Reshaping a minibinder against an acylphosphatase

Our target is an acylphosphatase from Planctomycetota: MGETSATPIRRRVLFQGRVQGVGFRYTTASIARRHPVVGFVRNLPDGSVELVAEAAPSVLDQFLADIASEFAGNIRQQEVREAVRDEDFANFEIRR

We start from this minibinder: MTLEEVEALRDKLRNMSPEERAQYFKENGGEKLVLAVIRAYRKMSDEEKEKNRDMLKELFSYLAPDSDVLQDFYGDEAQ

This is the structural model for those sequences.
């Protein structure tokens, strides 16, 4: 009855801190395979990591919590915003 | 995982064929093994990371050859 009460949404998250050079993208993609989430993760030139993920809100909450738990000592700041749909995703991928 | 254990893993995989490595990976946790090495890397001091750079590149070339792991750590300096 209450299993799927929410339409998938898209979130854009910027992670700042010691987040490049630490296996962040590989680890995020590995975590993503355990959730019904699509999108991408990539390094930005300013040293931050950008994540764009689409799933039910509760799935996104758990996905982000798993990432934060894995990298708690590396993440200094993260900014989370609901993102506009500017492309479709079929899977979760690491982008350059 | 300790640095000594990471080095031992690299030595072990270096002596395997590609088929043997694939089987070892499956039997020893798959992606969980790669994540354990990544966690060990994050615990290393900056001096340890630099001293072991080539060993880690070699190890990840065996564990995750089709991934961006090497690029994530070392960038595109070979390109």
């Amino acid at each position: 009855m209450g299993e799927t009460s929410a339409t998938p949404i898209r979130r854009r998250v910027l992670f700042q801190g010691r987040v490049q050079g630490v296996g962040f993208r590989y680890t995020t993609a590995s975590i993503a395979r355990r959730h019904p989430v699509v999108g991408f993760v990539r390094n930005l030139p300013d040293g931050s990591v950008e994540l764009v993920a689409e799933a039910a809100p509760s799935v996104l909450d758990q996905f982000l919590a798993d990432i934060a738990s894995e990298f708690a000592g590396n993440i200094r700041q993260q900014e989370v915003r609901e993102a506009v749909r500017d492309e479709d995703f079929a899977n979760f991928e690491i982008r350059r | 995982m300790t640095l000594e254990e990471v080095e031992a893993l690299r030595d072990k995989l270096r002596n395997m064929s590609p088929e043997e490595r694939a089987q070892y990976f499956k039997e020893n946790g798959g992606e969980k093994l790669v994540l354990a090495v990544i966690r060990a890397y994050r615990k290393m001091s900056d001096e340890e990371k630099e001293k072991n750079r080539d060993m880690l590149k070699e190890l990840f070339s065996y564990l995750a050859p089709d991934s961006d792991v090497l690029q994530d750590f070392y960038g595109d300096e070979a390109q």

Every structure here, and the effect of every sequence change, is computed rather than measured.

1. We begin with Lys32→Glu, Ser67→Gly and Phe73→Gln in the binder. Lys32 has no stable partner, Ser67 rests against target Tyr26, and Phe73 covers target Val22 and Gly23. The change is predicted to be neutral for binding, so the starting design remains our baseline. Glu32 and Gly67 make no lasting contact, and Gln73 only grazes target Gln20 and Asn43. Binder Leu70 now meets target Val22, perhaps making up for the missing ring.

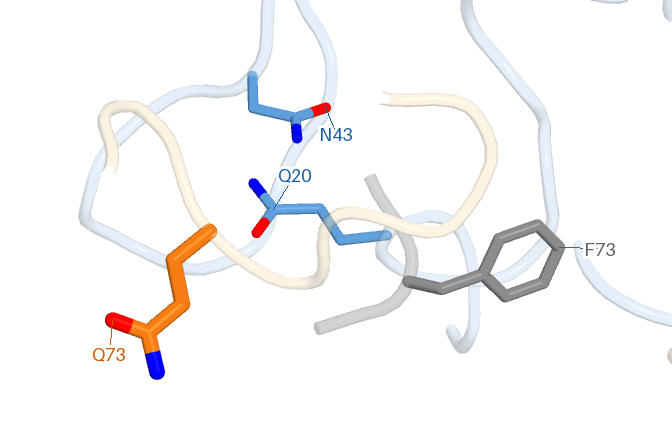
Phe73→Gln near target Gln20 and Asn43, with the old binder laid onto the new pose, the old side chain gray, the new one orange and target residues blue. Each close-up shows one of several predicted models, with close polar atoms joined by dashes; the text counts only contacts that most of the models share.

2. Now take Phe73→Ile alone, replacing that same ring in helix 5. Judged against the baseline, this mutant's predicted hold is firmer, and we keep it. Ile73 just brushes target Gly21, Val22 and Gly23, while binder Asp72 gains a hydrogen bond to the backbone of target Tyr26. The smaller hydrophobic side chain may let its neighbour settle more closely.

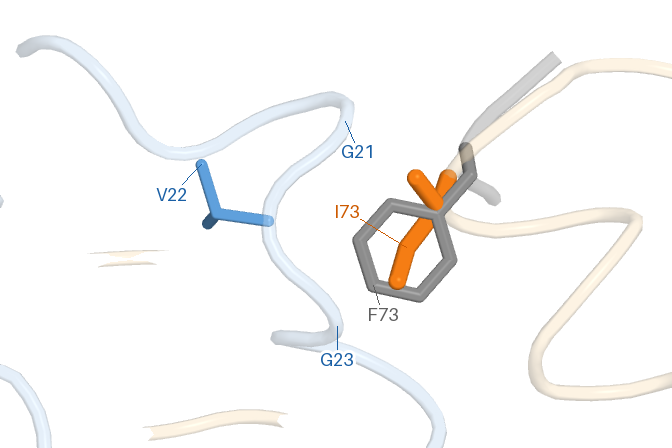
Phe73→Ile beside target Gly21, Val22 and Gly23.

3. In helix 3 we have Glu31→Met, Val34→Ala and Tyr41→Leu. Glu31 hydrogen-bonds to target Ser30 and pairs with Arg33, Val34 touches target Tyr26, and Tyr41 skims target Gly21 and Val22. Checked in silico, this looks like a major downgrade. Met31 keeps its partners but loses the polar bonds, Ala34 still meets Tyr26, and Leu41 has no steady partner. The lost salt bridge is a plausible cause, though no replacement is isolated.

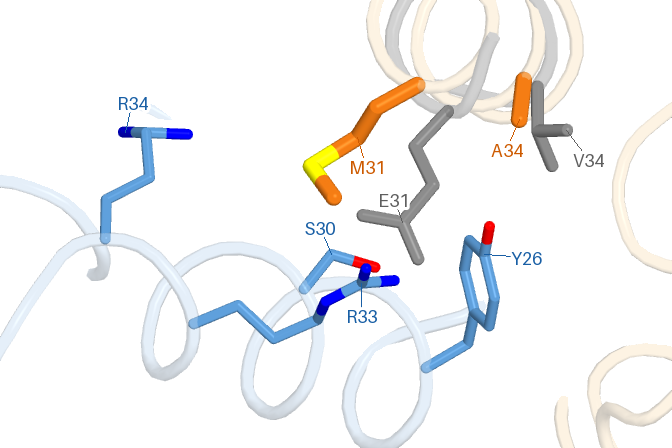
Glu31→Met and Val34→Ala with target Tyr26, Ser30, Arg33 and Arg34.

4. Next come Arg42→His, Asp68→Ala and Ile73→Leu. Arg42, in helix 3, lies against target Val22 and Phe71 and bonds to both the backbone and carboxylate of Glu70. Asp68 touches target Ile94, and Ile73 brushes the target's Gly21–Gly23 loop. The change is predicted to hurt binding badly. No reliable pose emerges, so contacts cannot tell us why.

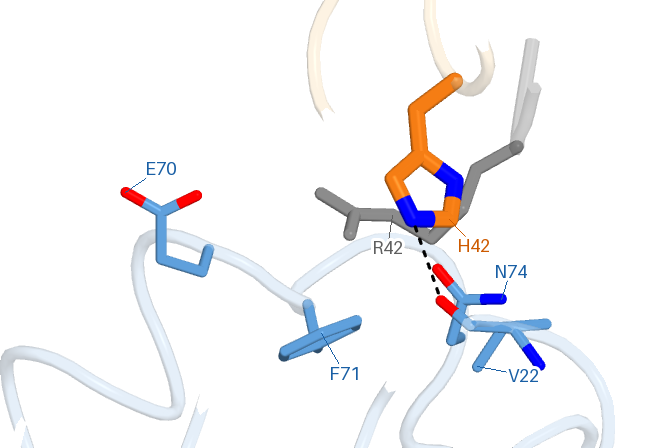
Arg42→His with target Val22, Glu70, Phe71 and Asn74.

5. This mutant combines Arg42→Ala, Gln71→Val and Asp72→Leu. Arg42 grips target Glu70, and Gln71 grazes target Arg25 and Arg96. Asp72 pairs with Arg25 and hydrogen-bonds to the target backbone from Phe24 to Tyr26. Against the baseline, the modelled hold is far looser. Again the pose is uncertain; removing charged anchors is a likely reason, but we cannot divide the blame.

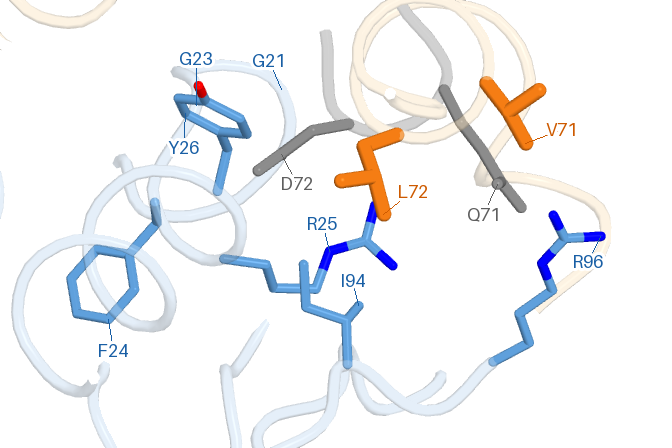
Asp72→Leu and Gln71→Val around target Gly23 to Tyr26, Ile94 and Arg96.

6. Consider Glu31→Asp, Leu35→Tyr and Arg42→Lys. On the target, Glu31 engages Ser30 and Arg33, Leu35 covers Tyr26 and Thr27, and Arg42 holds Glu70. Computationally, this looks like a large downgrade. Asp31 keeps its salt bridge, and Tyr35 hydrogen-bonds to target Ser30 and Arg34. Lys42 reaches target Asn74 but, although positive, makes no salt bridge with Glu70, which may contribute to the loss.

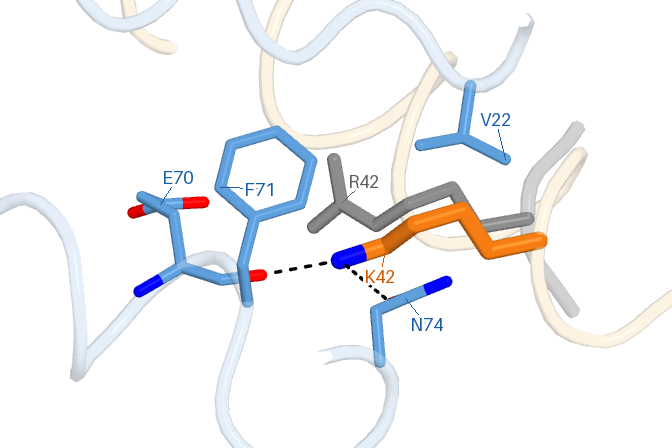
Arg42→Lys with target Val22, Glu70, Phe71 and Asn74.

7. Here is Arg42→His alone, at the position spanning target Val22, Glu70 and Phe71. The replacement is expected to hurt binding severely. His42 contacts only Val22, and binder Arg39 stops resting against target Glu70. Histidine is shorter and mostly uncharged, so it probably cannot bridge this site. This replacement could by itself account for the fourth mutant's result.

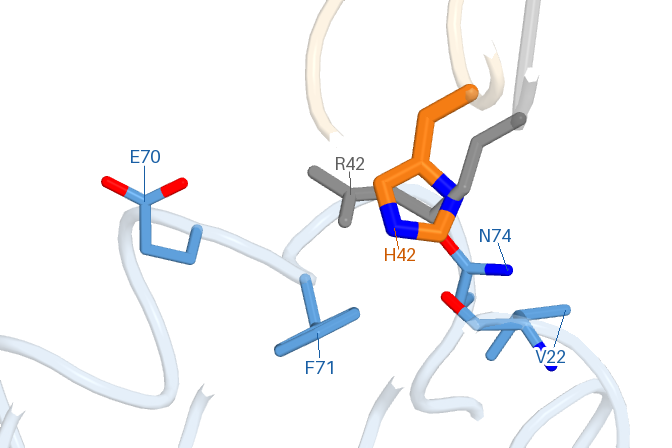
Arg42→His among target Val22, Glu70, Phe71 and Asn74.

8. Now we try Lys32→Glu, Asp68→Thr and Gln71→Asp. Lys32 has no lasting partner, Asp68 touches target Ile94, and Gln71 skims target Arg25 and Arg96. The predicted hold is firmer, and this mutant becomes the baseline. Glu32 forms a salt bridge with target Arg34, Thr68 leans on target Tyr26, and Asp71 lightly touches Arg25. Extra negative charge plausibly suits this arginine-rich surface, though the credit belongs to the set.

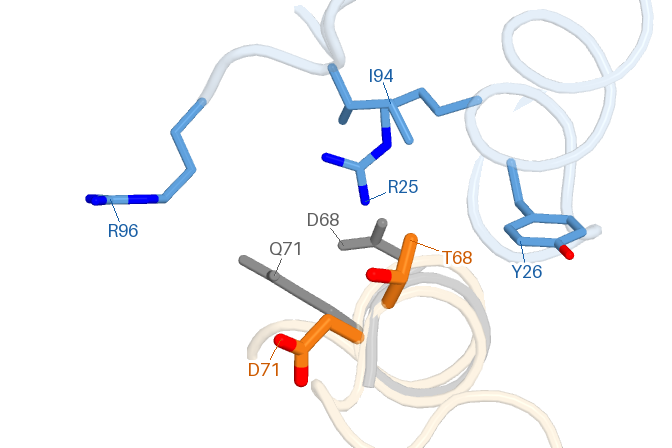
Gln71→Asp and Asp68→Thr with target Arg25, Tyr26, Ile94 and Arg96.

9. Leu35→Tyr changes a helix 3 residue that now lies across target Tyr26, Thr27 and Ser30. In silico, it looks like a downgrade. Tyr35 keeps Thr27 and hydrogen-bonds to Ser30, but leaves Tyr26. The bulky ring may fit less comfortably here, despite new hydrogen bonds elsewhere in the interface.

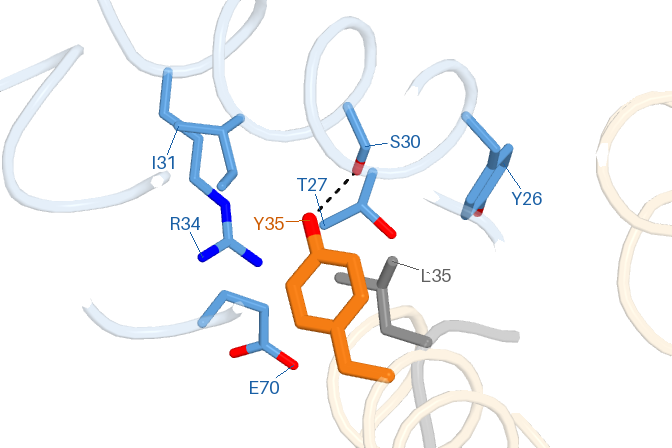
Leu35→Tyr near target Tyr26, Thr27, Ser30 and Arg34.

10. Arg42→Glu reverses the charge of the residue paired with target Glu70. The change is predicted to hurt binding greatly. Glu42 still touches target Val22 and finds target Arg18 and Asn74, but gives up Glu70 and Phe71. Apparently a salt bridge to Arg18 is no substitute for arginine's combination of packing and polar bonds.

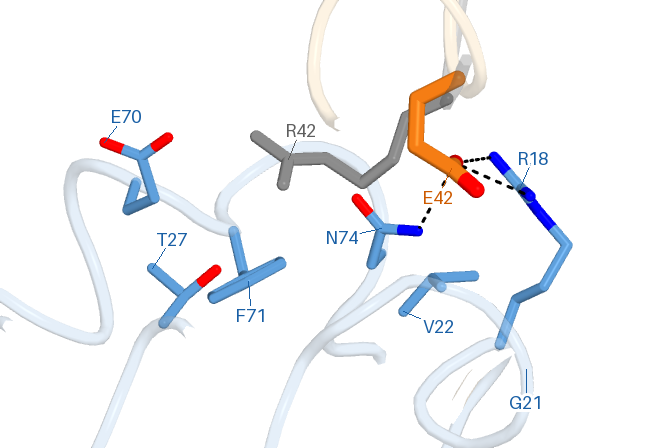
Arg42→Glu with target Arg18, Val22, Glu70, Phe71 and Asn74.

11. Asp72→Glu lengthens the helix 5 acid that engages target Arg25 and the backbone from Phe24 to Tyr26. Compared with the baseline, the computed hold is looser. The salt bridge survives, but the bond to Tyr26 goes, and binder Ile73 leaves target Gly21. Backbone NH groups at the start of a helix welcome a carboxylate, and the shorter aspartate probably positions it better.

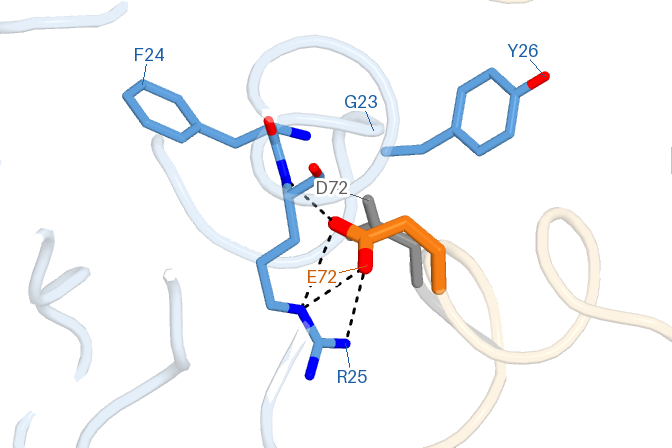
Asp72→Glu beside target Gly23, Phe24, Arg25 and Tyr26.

12. Leu35→Glu puts an acid where leucine covers target Tyr26, Thr27 and Ser30. Checked computationally, it looks like a wash, so leucine stays. Glu35 hydrogen-bonds to Ser30 and pairs with target Arg34, but binder Glu32 loses that partner, and the target's negative Glu70 is close by. The gains and losses seem to cancel.

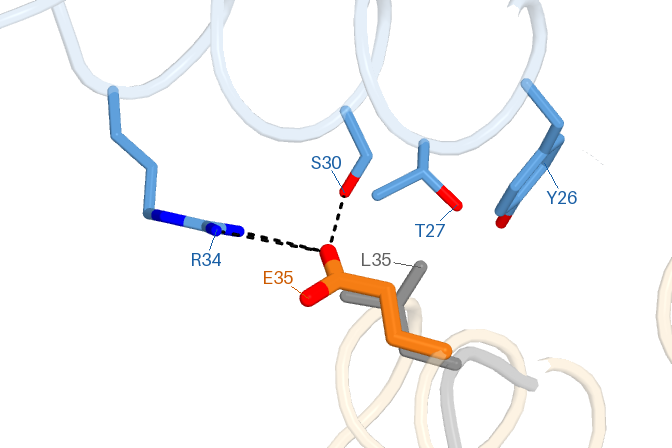
Leu35→Glu with target Tyr26, Thr27, Ser30 and Arg34.

13. Next are Ile38→Trp, Val69→Trp and Ile73→His. Ile38 and Val69 meet target Tyr26 from helices 3 and 5, and Ile73 touches target Gly21. The change is modelled to hurt binding. The pose shifts, with Trp38 on the target's Gly21–Gly23 loop, His73 against target Arg25 and Trp69 only grazing it. Binder Arg42 and Asp72 lose some of their bonds to the target backbone, suggesting that the added bulk displaces these anchors.

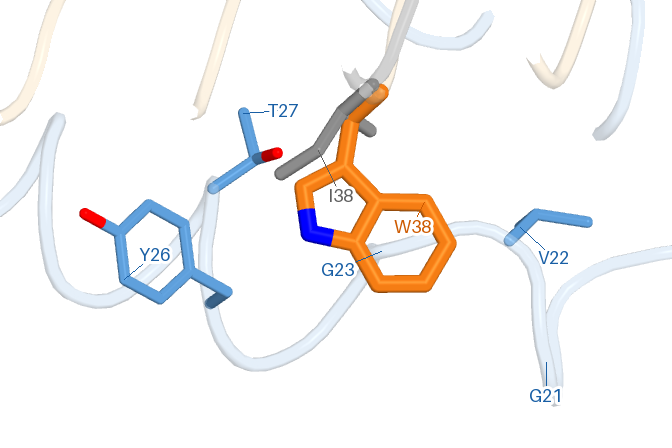
Ile38→Trp near target Gly21 to Gly23, Tyr26 and Thr27.

14. Glu32→Lys and Thr68→Asp restore starting residues, alongside Tyr41→His. On the target, Glu32 pairs with Arg34, Thr68 touches Tyr26, and Tyr41 brushes Gly21. The predicted hold is neither firmer nor looser, and the baseline stands. Lys32 loses the salt bridge, Asp68 returns to target Ile94, and His41 still brushes Gly21. Binder Asp71 gains a salt bridge with target Arg25, which may compensate.

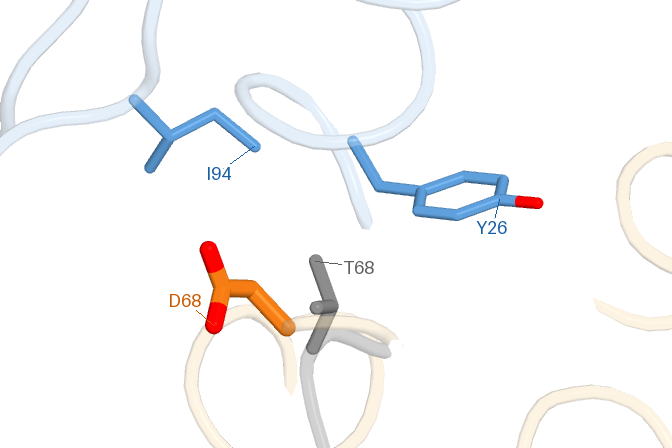
Thr68→Asp with target Tyr26 and Ile94.

15. Now take Lys26→Leu, Val34→Thr and Ser67→Gly. Binder Lys26, in helix 2, and Ser67, in a loop, have no stable target partner, while Val34 rests on target Tyr26. In silico, this looks like an upgrade, and we carry all three forward. Thr34 keeps the same partner, and Leu26 and Gly67 find none, so the contacts do not explain the gain.

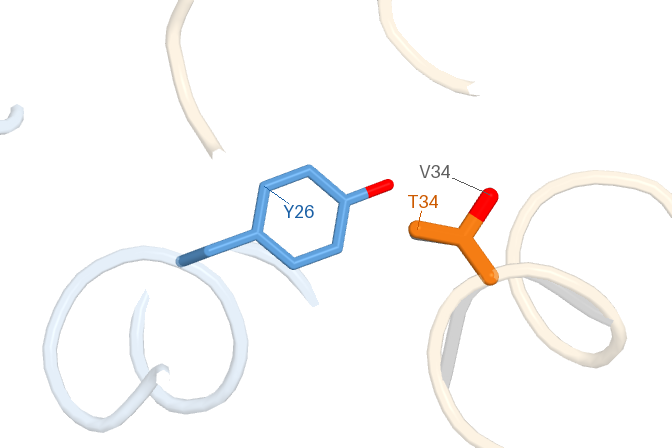
Val34→Thr beside target Tyr26.

16. Asp72→Arg reverses the charge of the residue that pairs with target Arg25 and now bonds to the backbone of target Gly23, Arg25 and Tyr26. The replacement is predicted to hurt binding sharply. Arg72 abandons all of these and rests against target Ile94. A long positive side chain is probably repelled by Arg25, and it cannot accept hydrogen bonds from backbone NH groups.

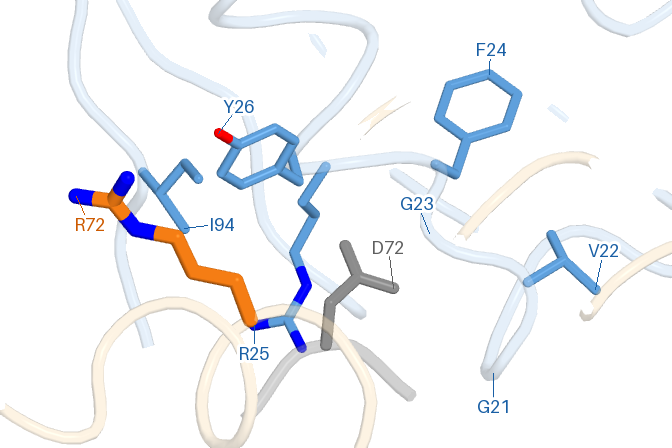
Asp72→Arg with target Gly21 to Tyr26 and Ile94.

The best design is the fifteenth mutant, predicted to bind far better than the start. It carries Lys26→Leu, Lys32→Glu, Val34→Thr, Ser67→Gly, Asp68→Thr, Gln71→Asp and Phe73→Ile.

Here is its sequence: MTLEEVEALRDKLRNMSPEERAQYFLENGGEELTLAVIRAYRKMSDEEKEKNRDMLKELFSYLAPDGTVLDDIYGDEAQ

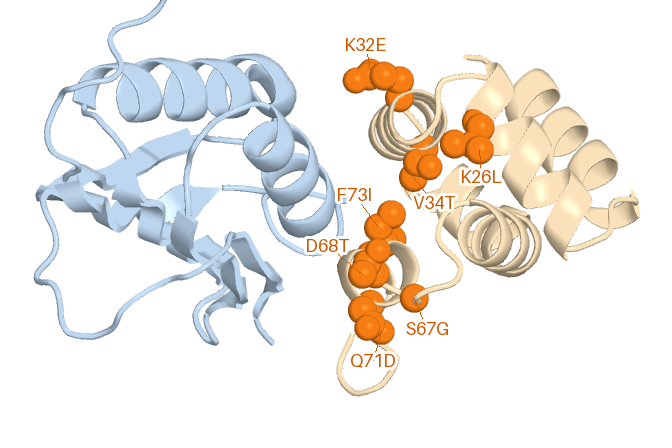
The whole final complex, with the target pale blue, the binder pale orange and side chains that differ from the start as orange spheres.

So what does this target want? Above all, the predictions favor arginine at binder position 42, spanning target Val22, Glu70 and Phe71, and aspartate at 72, meeting target Arg25 and the surrounding backbone. Around target Tyr26, they favor modest side chains: binder Thr34, Leu35, Ile38 and Val69. At 73, beside target Gly21, they prefer isoleucine to phenylalanine.

Further salt bridges complete the modelled interface. Binder Glu31, Glu32 and Asp71 pair with target Arg33, Arg34 and Arg96 respectively, and binder Arg39 with target Glu70, though none is tested alone. The predictions advise against replacing Arg42, lengthening Asp72 or reversing its charge, and crowding target Tyr26 with large aromatic rings.